# Minibinder substitutions against flagellar FliJ

The target was the flagellar protein FliJ from Bacillales.

Target sequence: MKAFKYRFENVLSFREQEKKEIEVDYNAAVDEFKAVATELYDLLKRKEDVLQEQQGKMAVGFSMNEFHYYAKFINSLEKRIDELQNQVIQARSKMNWYENKLLNKTLEVKKFEKMREKDRDQYRTEMEQVEVVRLDELSTAMFRRHGIGG

Starting binder sequence: MIKPFLELVALFIESGNGEIALRKFVRVVKKMYELEPFMEKLRKFESKEKEKMFKLFEEVYKEPN

Co-folded model of the target and the binder:
Amino acid sequence: MKAFKYRFENVLSFREQEKKEIEVDYNAAVDEFKAVATELYDLLKRKEDVLQEQQGKMAVGFSMNEFHYYAKFINSLEKRIDELQNQVIQARSKMNWYENKLLNKTLEVKKFEKMREKDRDQYRTEMEQVEVVRLDELSTAMFRRHGIGG
Amino acid sequence: MIKPFLELVALFIESGNGEIALRKFVRVVKKMYELEPFMEKLRKFESKEKEKMFKLFEEVYKEPN
Repeated sequence: MKAFKYRFENVLSFREQEKKEIEVDYNAAVDEFKAVATELYDLLKRKEDVLQEQQGKMAVGFSMNEFHYYAKFINSLEKRIDELQNQVIQARSKMNWYENKLLNKTLEVKKFEKMREKDRDQYRTEMEQVEVVRLDELSTAMFRRHGIGG
Repeated sequence: MIKPFLELVALFIESGNGEIALRKFVRVVKKMYELEPFMEKLRKFESKEKEKMFKLFEEVYKEPN
């Protein structure tokens, strides 16, 4: 009797590889999110520090050139912060997309795994029936050899 | 999805700087997540900074929009 051999084993293996590739993409999206979120946090800290510096200089006297410098620098920080906030939101959306894609592929793999188990069970049942027939044939052959037909 | 945010907030608290900046960062998170699922994940999150994180999120989410 032959061992069970699932006819779509190559397809299942391919689907499993696709799942692993999606996992890599998901992890890359998480890393991208962490990178842009960290940059946003760092710029928020930098803006806080610059504002604190500005307030300190205003308390002791502030030249026109210093006023202009701080205003321009703070405006540029605010623009970059706004850009990063949007990038963080977009990175979150990308993570959501890959998470859903991974879920769908995982369900697809589970479907093939269930089909394999069903086919294996059916094969087992069929081989049990073949063995019953073979044992019956063997018993008949042994009966004839004893010459009872006689 | 919530776990990467929690990891970053814990890291930012550990750095010990920028309390105002951290609050502003959490306000960005508030735009993306409802409070209840966020707090549920936080309860299960393992971090030395867990109590500070609870206080921070509760304070920011209580702010008017």

Every structure and binding outcome described here was predicted computationally, not measured.

## 1. M1S

With M1S, the design came out far ahead of the start in the prediction and became the running best. In the binder's N-terminal loop, Met1 had lain against target Arg92, Met95, Asn96 and Glu99. Ser1 instead made a backbone hydrogen bond to Glu99, and binder Ala21 gained contact with target Tyr41. A small polar residue probably suited this largely polar patch better than a long hydrophobic one.

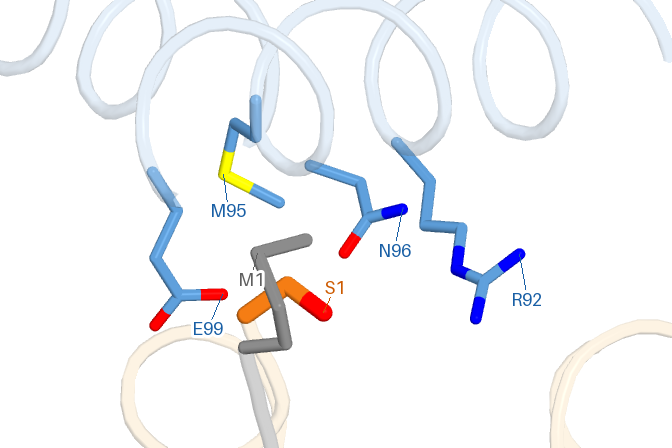
M1S beside target Arg92, Met95, Asn96 and Glu99, with the old side chain in gray, the new one in orange and target residues in blue. Dashes in these pictures mark polar contacts in a single prediction; the description keeps to bonds found in a majority of the models.

## 2. S15R

S15R raised computed binding and was carried forward. Ser15, in binder helix 1, had only grazed target Tyr41, whereas the longer, positive Arg15 formed a salt bridge with target Asp42. Binder Asn17 also gained a backbone hydrogen bond to target Lys45. These contacts may have helped, as may arginine's greater tendency to form a helix.

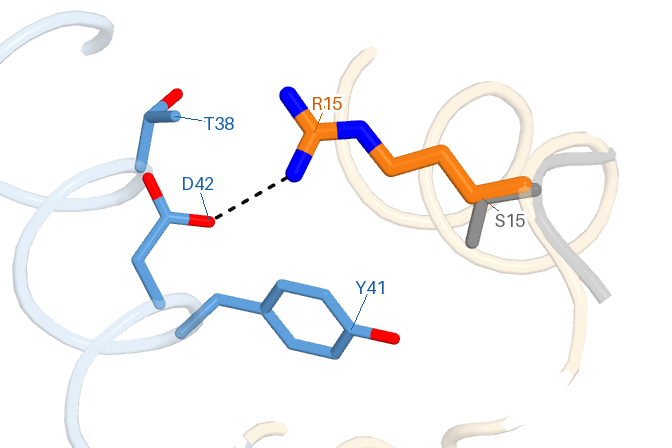
S15R with target Thr38, Tyr41 and Asp42.

## 3. F5Y

The F5Y design fell behind the running best in the prediction and was dropped. Either ring at this helix 1 position rested on target Phe33, but binder Asn17 lost its backbone hydrogen bond to target Lys45. The added hydroxyl may have been awkward to accommodate beside a hydrophobic partner.

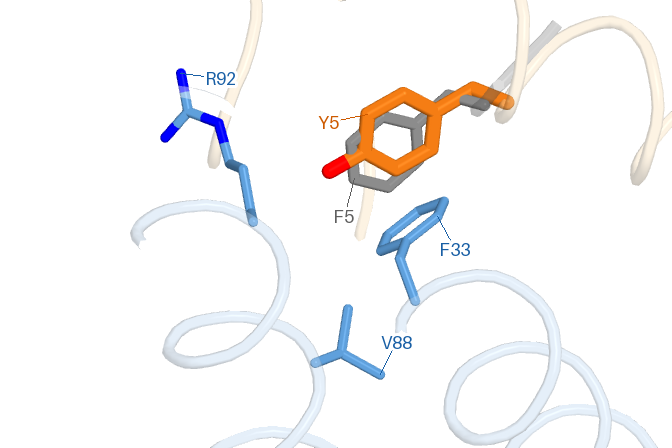
F5Y with target Phe33, Val88 and Arg92.

## 4. L8Y

Computed binding went down sharply with L8Y, so leucine stayed. Leu8, in binder helix 1, had nestled against target Phe33 and Lys34. The variant could not be placed reliably on the target, leaving its contacts unknown. One possibility was that the bulky tyrosine ring lacked room.

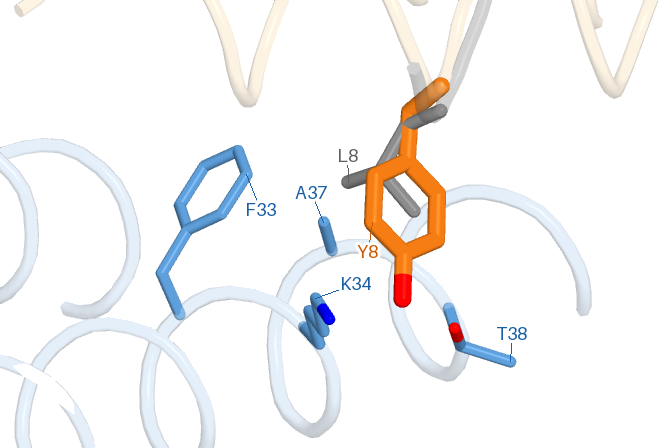
L8Y with target Phe33, Lys34, Ala37 and Thr38.

## 5. I20N

I20N left computed binding about level and was not kept. In binder helix 2, Asn20 leaned on target Glu48 as Ile20 had. Binder Ser1 picked up contact with target Met95, and binder Lys24 no longer sat near the like-charged target Lys47. Position 20 did not seem to need a hydrophobic side chain.

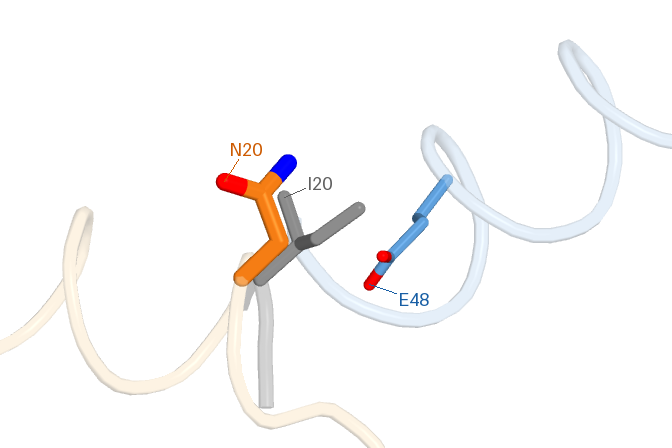
I20N beside target Glu48.

## 6. F5V + F38L

Together, F5V + F38L came out ahead in the prediction, giving a new running best. Binder Val5 maintained the contact with target Phe33 using a smaller hydrophobic side chain. Position 38, in binder helix 3, had no consistent target contact before or after. Valine may have fitted more easily, or leucine may have helped the binder's own fold, but neither substitution was tested alone.

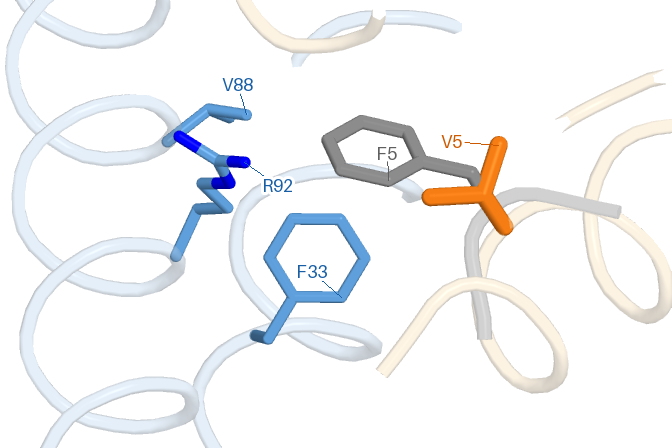
F5V with target Phe33, Val88 and Arg92.

## 7. V5Y + M32W

V5Y + M32W lowered computed binding, and both were set aside. Binder Tyr5 still touched target Phe33. In binder helix 2, Trp32 retained methionine's packing against target Val88, Ile89 and Arg92, along with the backbone hydrogen bond to Arg92.

Binder Glu7 gained packing against target Lys34, and binder Tyr33 a hydrogen bond to target Arg92, while binder Ala21 and Val28 lost contact with target Tyr41 and Leu40, respectively. The larger rings may have shifted helix 2. Since tyrosine at position 5 had already fared poorly, Trp32 could not be assigned the blame.

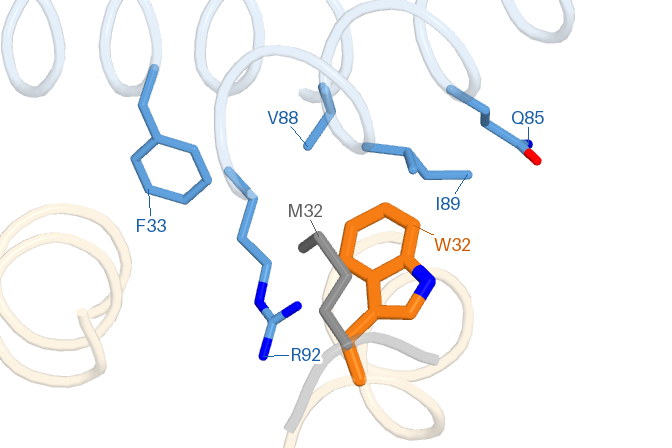
M32W with target Phe33, Gln85, Val88, Ile89 and Arg92.

## 8. V5F + F25L

The prediction put V5F + F25L behind the running best, which stood. Binder Phe5 met target Phe33 as valine had. In binder helix 2, Phe25 had spanned target Ala37, Leu40 and Tyr41, but Leu25 reached only Leu40. Binder Pro4 also parted from target Phe33, and the backbone hydrogen bonds from binder Asn17 and Ala21 to target Lys45 and Glu48 disappeared. Losing the broad ring at position 25 was a plausible cost, though inseparable from the reversal at position 5.

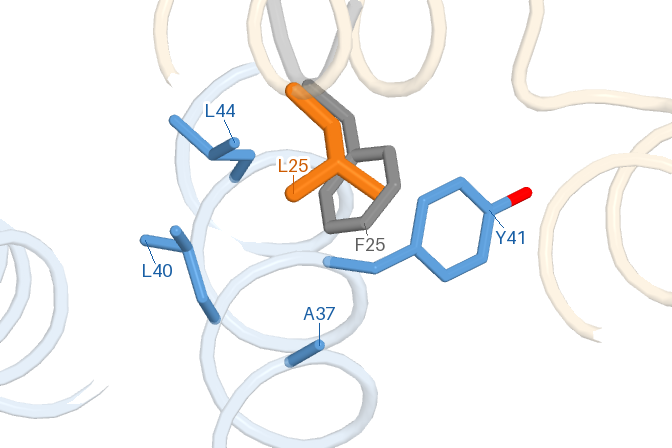
F25L with target Ala37, Leu40, Tyr41 and Leu44.

## 9. N17G

Computed binding hardly moved with N17G, and asparagine was retained. Gly17, in the binder loop between helices 1 and 2, made the same backbone hydrogen bond to target Lys45. That bond apparently did not depend on the asparagine side chain.

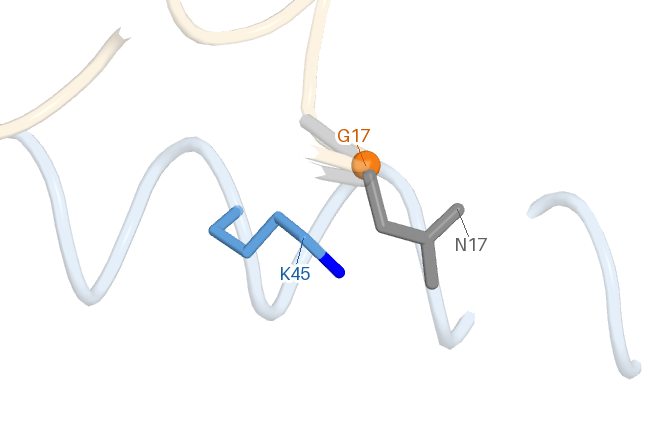
N17G beside target Lys45.

## 10. R15M

R15M roughly tied with the running best in the prediction and was not adopted. The salt bridge to target Asp42 vanished, and binder Met15 only brushed target Tyr41 and Lys45. Binder Asn17 and Ala21 lost their backbone hydrogen bonds to the target, while binder Leu8 gained contact with target Phe33 and binder Lys24 formed a salt bridge with target Glu48.

These changes may have cancelled out. Alternatively, arginine's earlier advantage over serine may have come from being long and helix-friendly, qualities that methionine shares.

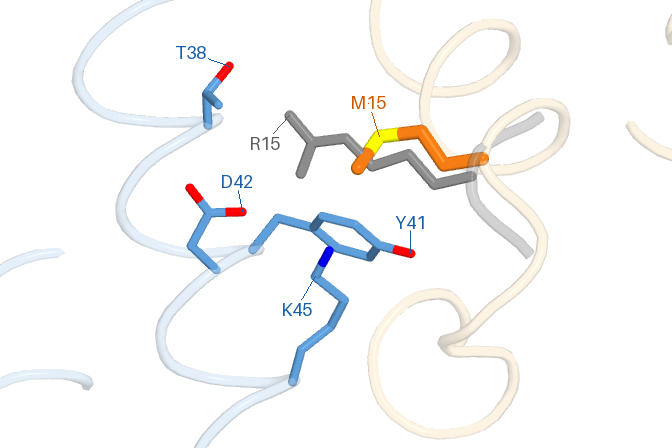
R15M with target Thr38, Tyr41, Asp42 and Lys45.

## 11. Y33F

With Y33F, computed binding held steady, and the running best was unchanged. In the binder loop after helix 2, Phe33 lay against target Arg92 as tyrosine had. Binder Leu8 also gained contact with the target's own Phe33. The tyrosine hydroxyl appeared dispensable.

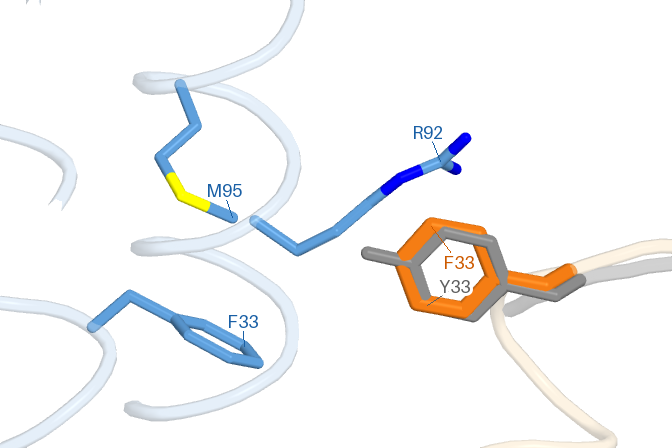
Binder Y33F with target Phe33, Arg92 and Met95.

## 12. I20K

The I20K design came out about even in the prediction and was left aside. Binder Lys20 rested against target Glu48 without forming a salt bridge, despite their opposite charges. Binder Lys24 formed one with Glu48 instead, while binder Ala21 lost its backbone hydrogen bond to that residue, possibly offsetting any benefit.

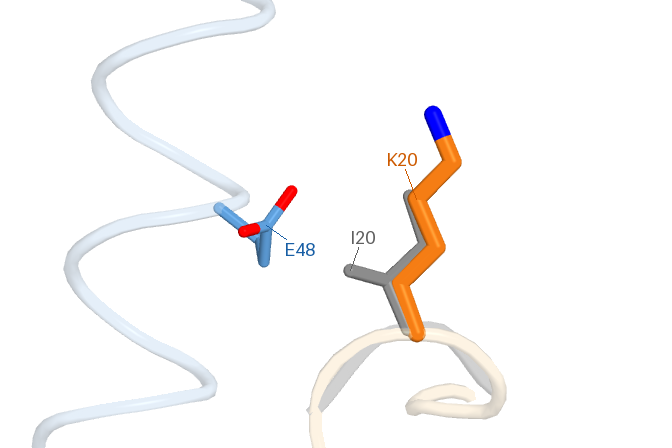
I20K beside target Glu48.

## 13. Y33V

Y33V sent computed binding far down and was rejected. Binder Tyr33 had lain against target Arg92, but with valine the prediction found no dependable arrangement of the complex. A short, branched side chain probably could not replace the flat surface that an aromatic ring offers to arginine.

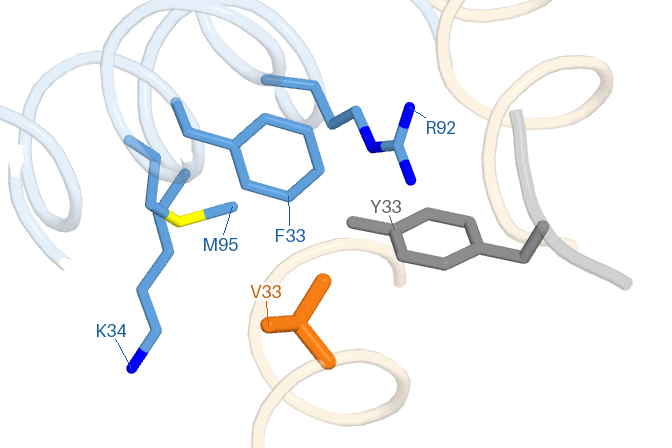
Y33V laid onto the earlier design's pose, with target Phe33, Lys34, Arg92 and Met95.

## 14. K24R

K24R made little difference to computed binding and was not carried forward. In binder helix 2, Arg24 still touched target Leu44 and stayed near the positive target Lys47, while adding salt bridges to target Glu78 and Asp82. Binder Glu19 and Ile20 gained backbone hydrogen bonds to target Glu48, and binder Pro4 lost contact with target Met95. The contacts did not explain why the added polar bonds brought no advantage.

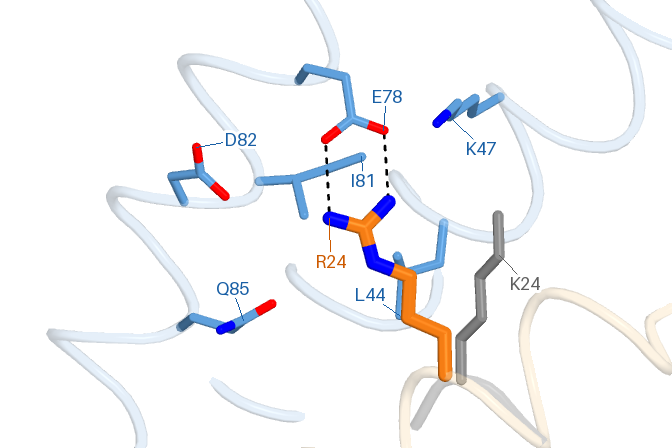
K24R with target Leu44, Lys47, Glu78 and Asp82.

## 15. I20H

The prediction placed I20H about level with the running best, so isoleucine remained. Binder His20 preserved the contact with target Glu48, and nothing shifted elsewhere. Alongside the asparagine and lysine designs, this suggested a position tolerant of varied shape and charge.

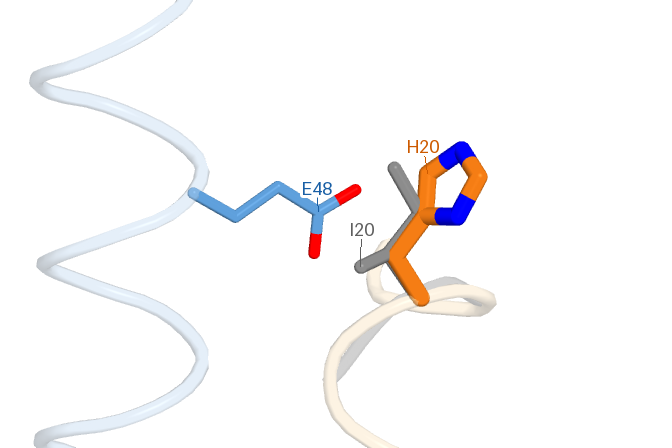
I20H beside target Glu48.

## 16. K24E

After K24E, computed binding was essentially unchanged, and lysine was kept. Binder Glu24 still packed against target Leu44, and the like-charge pairing with target Lys47 was gone. That apparent repulsion had probably cost little, since positive and negative side chains fared alike here.

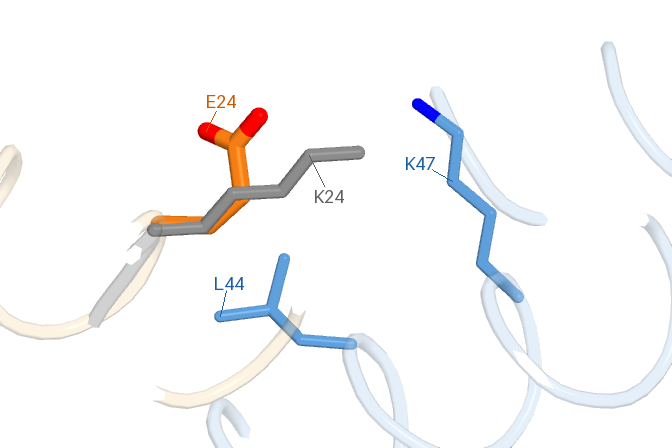
K24E with target Leu44 and Lys47.

## 17. Y33Q

The Y33Q design landed far behind in the prediction and was discarded. Binder Tyr33 had packed against target Arg92, whereas the glutamine variant had no trustworthy placement from which to read contacts. Taken with the phenylalanine and valine designs, this pointed to a need for the aromatic ring that a flexible polar side chain could not meet.

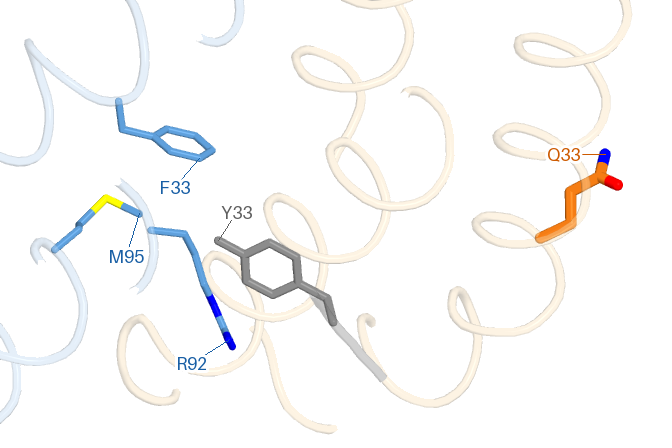
Y33Q laid onto the earlier design's pose, with target Phe33, Arg92 and Met95.

## The resulting design and what the predictions favored

The overall best was design 6, carrying M1S + F5V + S15R + F38L. It came out far ahead of the start in the prediction, with a confidently modelled interface.

Final binder sequence: SIKPVLELVALFIERGNGEIALRKFVRVVKKMYELEPLMEKLRKFESKEKEKMFKLFEEVYKEPN

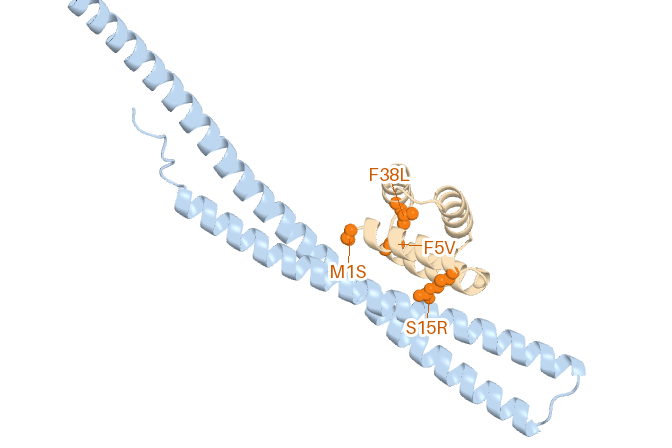
The whole final complex, with the target in pale blue, the binder in pale orange and the side chains that differ from the start as orange spheres.

The predictions favored a binder that laid hydrophobic side chains along the target's helices. The clearest preferences were an aromatic ring at binder position 33 against target Arg92, leucine over tyrosine at position 8 beside target Lys34, and serine over methionine at position 1 near target Asn96 and Glu99. Binder Val5 against target Phe33 was favored in combination with binder Leu38. At position 15, arginine beat serine, but methionine did about as well without the salt bridge.

The favored interface also kept binder Phe25 across target Ala37, Leu40 and Tyr41, and binder Met32 against target Val88, Ile89 and Arg92, although both were varied only in paired substitutions. Binder Phe12, Ala21 and Leu22 gathered around target Tyr41, and binder Glu7 paired with target Lys34, but alternatives to these went untested.

Binder positions 17, 20 and 24 tolerated every substitution tried, and extra salt bridges from position 24 gave no predicted gain. The choices to avoid, by these predictions, were methionine at position 1, tyrosine at position 5 or 8, and valine or glutamine in place of the ring at position 33.